Engineer: The target is ferrous iron transport protein A from Campylobacterota, possibly just one domain of it: MLLHELNIGETAVIDVIHAVGSLKRRLCSLGLAEKESVCVKHYGLFRSTVQVMTESSFIALRKAEAECIEVHKIA

The starting binder is a nanobody, numbered sequentially along its chain: QVQLVESGGGLVQAGGSLRLSCAASGFTYDIDAMGWYRQAPGKQRELVAAINSGGDANYADFVEGRFTISRGNAKNTVYLQMNSLSVEDTAVYYCATEFVDDGYKYYRYWGQGTQVTVSS

In silico complex, binder last:
């Protein structure tokens, strides 16, 4: 499933990041890397943005960025 | 300087129509979505309609096809066409914008609101 498909309060593990190059490196520096956990805290209008907590950061992603991130939920 | 300029509110009889407009200016970053909220006395502010940068629109269930949000030809302008108004639509209507900056920080800005009063 994709990152922006999570419900508020759900925690997931990142399986695949389909970004390459500098974008992938920037996401990784914010704690968005494969095998890392992420928790959805808020959505913007129409889920056009998603606000997430990583182990290191609280950040907002646009839908286009979140669509590049595959996850699986953990209970 | 960021500004949201709202217009089009007023007094209307039930069954009537109003068109609200909002123009946003002074933003350094692209606006990701614009929308309308409303707040009636004693109630929480609630989403009415929103439109994203791609032109996709969404509406609250209570709108029931009576309102239409659209983008204007001018950059960062939206309209809310409100038809078949009832007294339950009486509220202050607020324009809102949201965006994400280069540091992955979320921002939302509000207008000052425009009063819509529907008389029976």

How does it sit?

Analyst: All structures and binding effects here are predictions, not experimental findings. Binder A33, Y37, L47, A50 and N58 gather around a target loop carrying L45 and F46, while binder E98 hydrogen-bonds to that loop's L45 backbone and S48. Further along CDR3, V100, Y104 and Y106 lie against the target's strands around A60. Binder D32 forms a salt bridge with target R62.

Engineer: Is the binder variant N58G predicted to bind worse than the start?

Analyst: No, they're comparable. This CDR2 asparagine rests against target F46, which glycine hardly reaches, so the contact seems dispensable. The parent sequence, meaning the best design so far, stays unchanged.

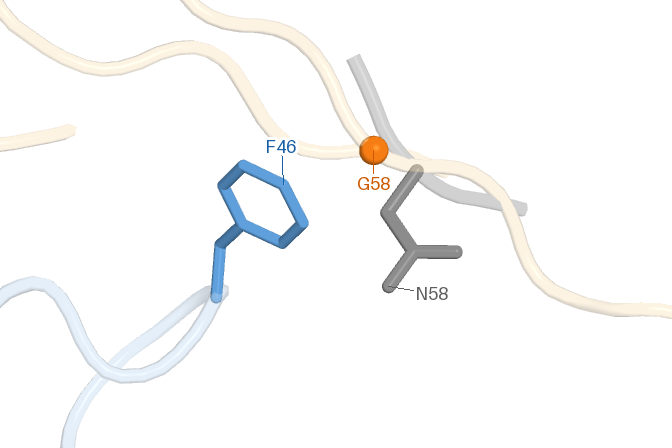
N58G beside target F46, with the old side chain in gray, the new residue in orange and the target in blue. Dashes in these pictures mark polar contacts in a single prediction; some don't hold up in repeat predictions, and the text doesn't count them.

Engineer: Does D30Y improve predicted binding over the parent sequence?

Analyst: No, it's on a par, and isn't kept. The CDR1 aspartate has no stable target contact, and even tyrosine only grazes target R62.

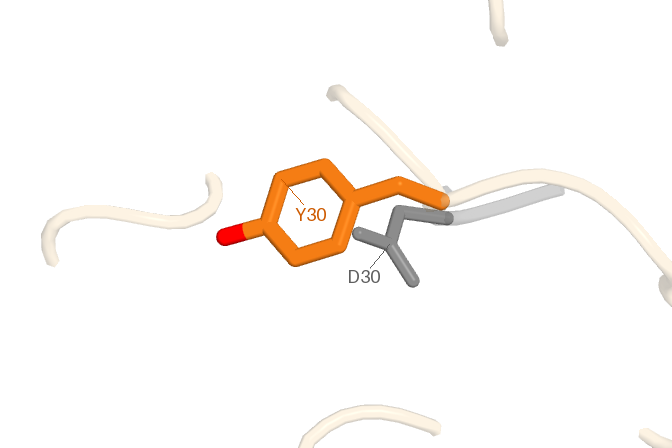
D30Y, with no target residue near enough to draw.

Engineer: Quick check on E98L: gain, loss, or wash?

Analyst: A large predicted loss. Glutamate lies against target G44 and L45 and hydrogen-bonds to the loop. Leucine's side chain cannot make those bonds, which may be why this variant has no reliable placement on the target.

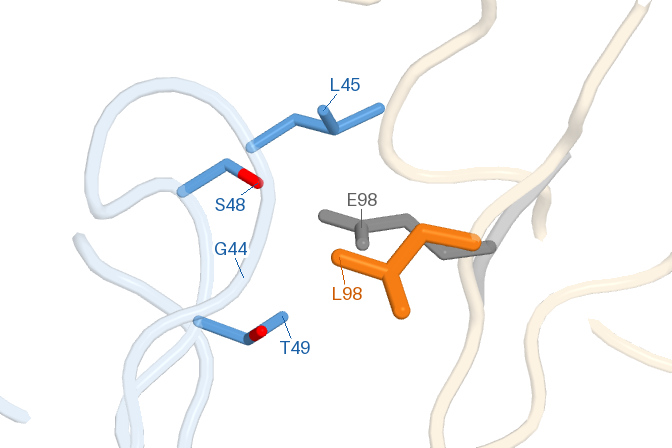
E98L laid onto the parent's pose, with target G44, L45, S48 and T49.

Engineer: Is V100T expected to bind worse than the parent sequence?

Analyst: Yes, worse. Valine nestles against target T49, A60 and R62, whereas with threonine the binding arrangement is uncertain. The two are similar in size, so the site probably dislikes trading a methyl for a hydroxyl.

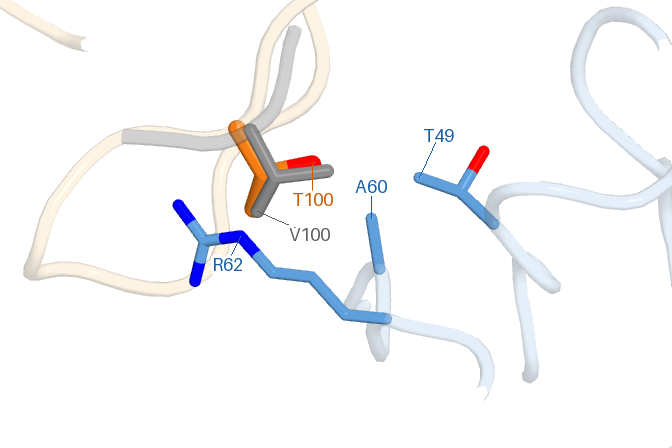
V100T with target T49, A60 and R62.

Engineer: Does Y104G improve modelled binding?

Analyst: Yes, and it becomes the parent sequence. Tyrosine's packing against target R26, L30, I59, A60 and L61 disappears, but the backbone-to-backbone hydrogen bond with A60 survives, and binder Y106 gains contact with target T49. The backbone may be what matters here, though the contacts don't fully explain the gain.

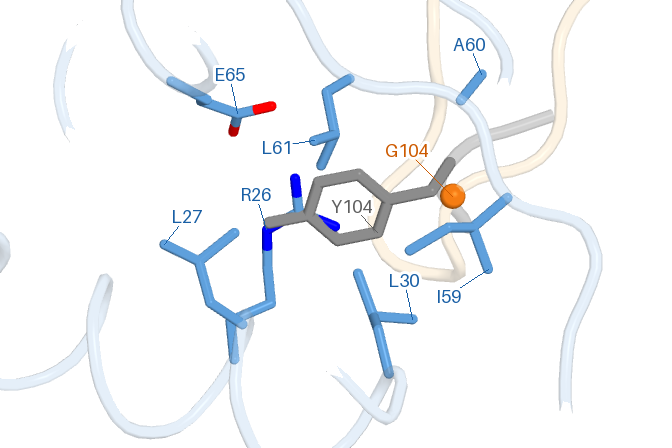
Y104G with target residues including R26, L30, I59, A60 and L61.

Engineer: And D32Q: gain, loss, or wash?

Analyst: A predicted wash, so D32 stays. Glutamine gives up the salt bridge but touches target T49 and R62. Binder N52 replaces L47 against target F46, and binder E98 loses its bond to target S48. Either the salt bridge matters little or these shifts offset one another.

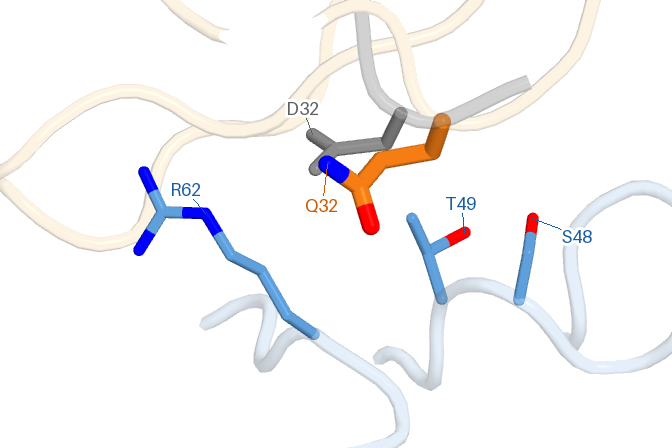
D32Q with target S48, T49 and R62.

Engineer: Is D30S/V100I/R108E computed to bind worse than the parent sequence?

Analyst: No, better, and all three changes carry forward. Isoleucine keeps valine's contacts and also reaches target L61, plausibly filling nonpolar space. Binder position 30 has no lasting contact either way, and 108 loses its faint touch on target G44 and L45. Binder E98 and Y106 slip off target G44 and T49, respectively. No single change can take the credit.

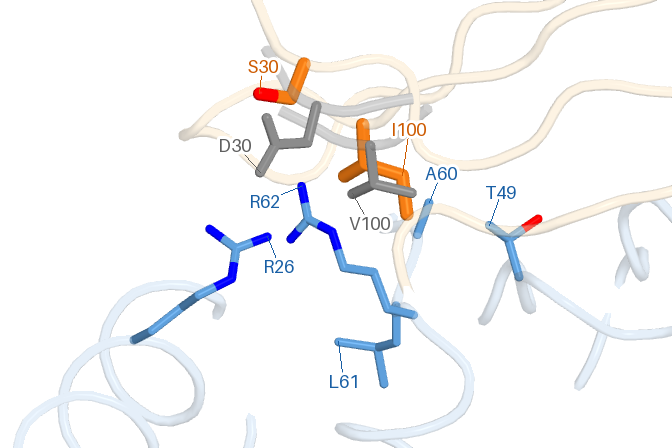
V100I and D30S with target R26, T49, A60, L61 and R62.

Engineer: Does F99R improve on that in the predictions?

Analyst: Yes, and it joins the parent sequence. Neither residue at this CDR3 position consistently touches the target, so the contacts leave the gain unexplained.

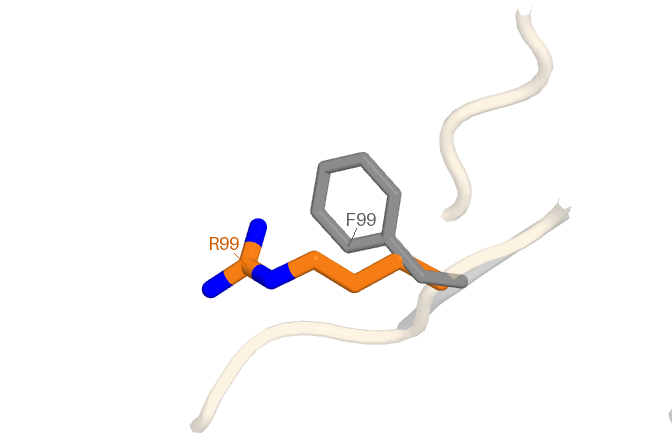
F99R, with no target residue within drawing range.

Engineer: Gain, loss, or wash for Y106F?

Analyst: A computed loss. Both rings lie against target Q51 and A60, but phenylalanine trades G44 for T49 and lacks the hydroxyl to bond with the L45 backbone. Binder Y37 also loses its bond to that backbone, and packing around target L45 and F46 reshuffles. The hydroxyl probably helps hold the loop in position.

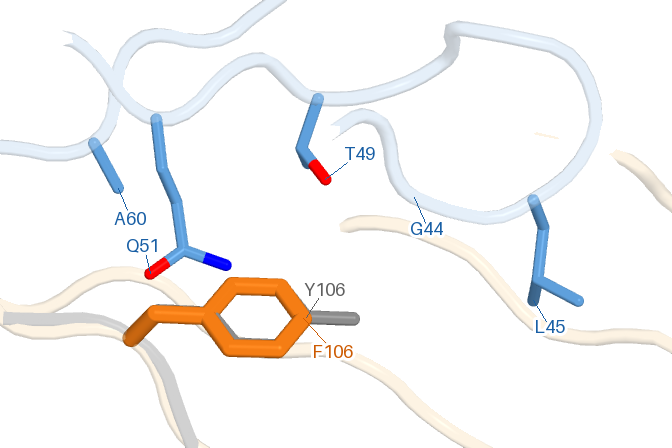
Y106F with target G44, L45, T49, Q51 and A60.

Engineer: Is G35A predicted to weaken binding?

Analyst: Yes, it's worse. The CDR1 glycine only brushes target F46, and alanine only brushes L45. But binder A33 and Y37 both lose F46, and Y37 loses its bond to the L45 backbone. Despite new contacts from binder N58 and E98, even a methyl seems to unseat the loop.

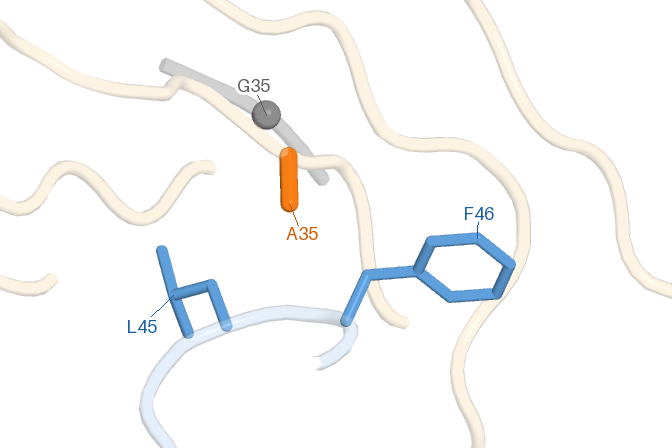
G35A with target L45 and F46.

Engineer: Does E98G improve expected binding?

Analyst: No, it declines. In this parent sequence, glutamate hydrogen-bonds to target S48, T49 and the L45 backbone, and leans on F46. Glycine scarcely meets L45. Binder Y37 switches its bond to the target's F46 backbone, and binder D32 loses its salt bridge. As with leucine, the missing polar side chain is the likely cause.

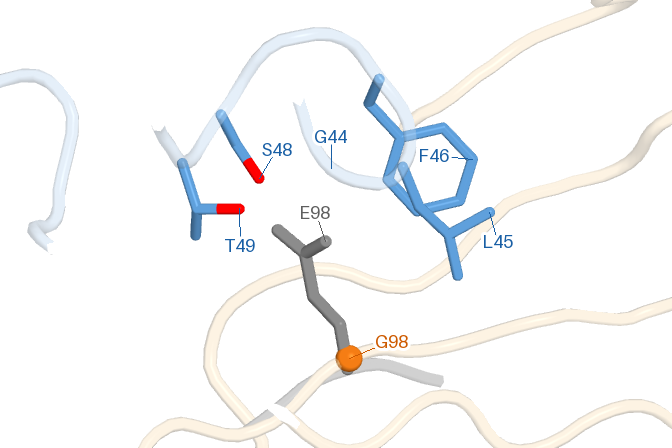
E98G with target G44, L45, F46, S48 and T49.

Engineer: Quick check on A33Y: gain, loss, or wash?

Analyst: A predicted gain, and it's kept. Alanine in CDR1 contacts only target F46, while tyrosine spans F46 and S48. The broader aromatic surface apparently outweighs losing binder D32's salt bridge and binder Y37's contact with F46.

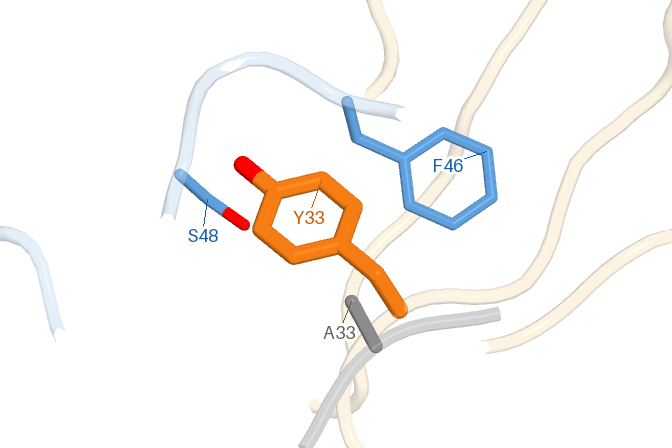
A33Y with target F46 and S48.

Engineer: Is Y33A/A57P/E108R modelled as binding worse than the parent sequence?

Analyst: Yes, worse. Binder Y33's packing on target F46 and S48 gives way to glancing contacts, as does that of E108, which by now rests on target L45. Binder position 57 stays off the interface. Among other shifts, binder D32 regains its salt bridge and Y37 loses its bond to the loop. Removing Y33 plausibly contributes, but this variant doesn't separate the changes.

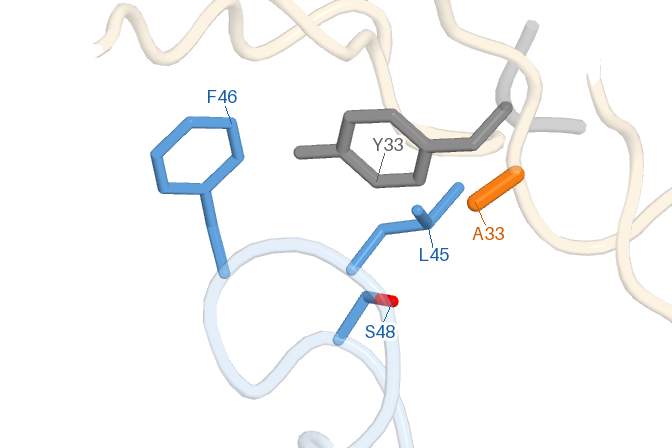
Y33A with target L45, F46 and S48.

Engineer: Does G35W improve predicted binding?

Analyst: No, it declines sharply. Where glycine just skims target F46, tryptophan presses on L45. Binder Y33 loses target F46 and S48, and Y37 loses its bond to the L45 backbone, though binder N58 and Y106 gain contacts. Together with alanine, this suggests that more bulk here means more disruption.

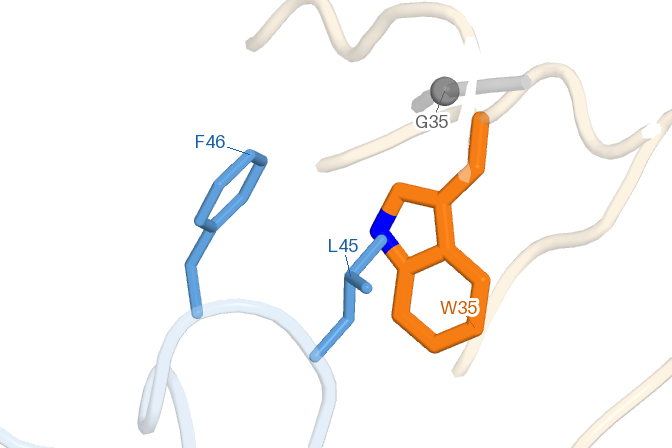
G35W with target L45 and F46.

Engineer: D101K: gain, loss, or wash?

Analyst: A modelled loss. The CDR3 aspartate lightly touches target R26, and lysine has no stable contact. Placing a positive charge near that arginine may be unfavorable, but so faint a contact is thin evidence.

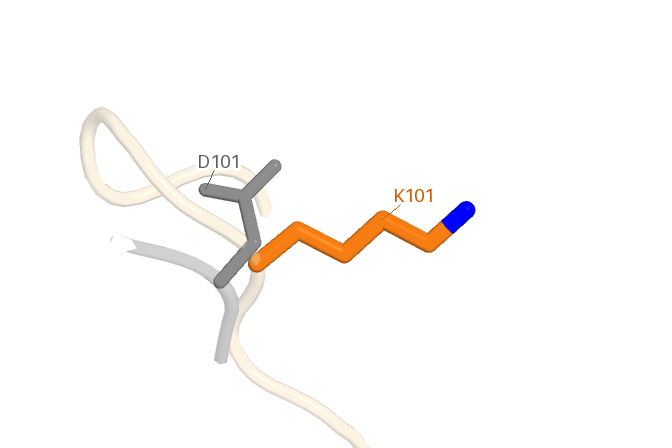
D101K, with no target residue close enough to show.

Engineer: Is G104Y expected to bind worse than the parent sequence?

Analyst: No, they're comparable, so glycine stays. Tyrosine again covers target R26, L30, I59 and L61, and the backbone bond to A60 persists. That extra packing seems to bring no net benefit, and glycine's earlier advantage apparently depends on the surrounding sequence.

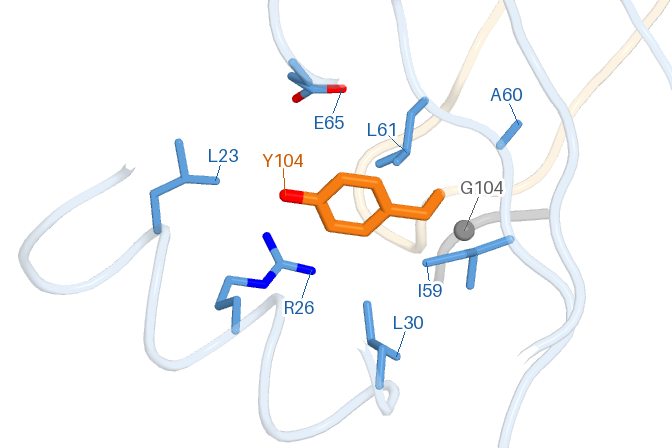
G104Y with target residues including R26, L30, I59, A60 and L61.

Engineer: Which design comes out best overall?

Analyst: The one carrying D30S/A33Y/F99R/V100I/Y104G/R108E: QVQLVESGGGLVQAGGSLRLSCAASGFTYSIDYMGWYRQAPGKQRELVAAINSGGDANYADFVEGRFTISRGNAKNTVYLQMNSLSVEDTAVYYCATERIDDGGKYYEYWGQGTQVTVSS

It is predicted to bind far better than the start, with moderate confidence in the modelled interface.

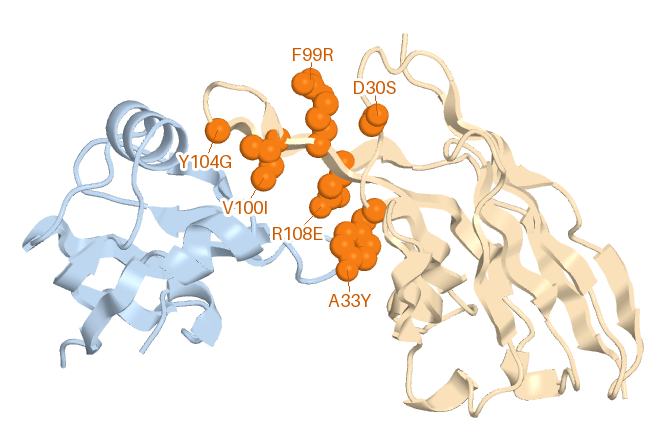
The final complex, with the target pale blue, the binder pale orange and side chains that differ from the start as orange spheres.

Engineer: So what does this target want from a binder?

Analyst: The predictions favor surrounding the target's L45 and F46 side chains while hydrogen-bonding to their loop. On the binder, that means an aromatic Y33, supported by L47, A50, E108 and W110, with Y37, E98 and Y106 bonding to the L45 backbone. Along the target's strands, they favor a nonpolar branched side chain at binder position 100 and a backbone bond from 104 to target A60, for which glycine suffices. They also prefer arginine at binder position 99, for unclear reasons, while the N58 contact and D32 salt bridge look optional. They argue against adding bulk at binder position 35, removing the carboxylate at 98 or the hydroxyl at 106, and placing threonine at 100 or lysine at 101.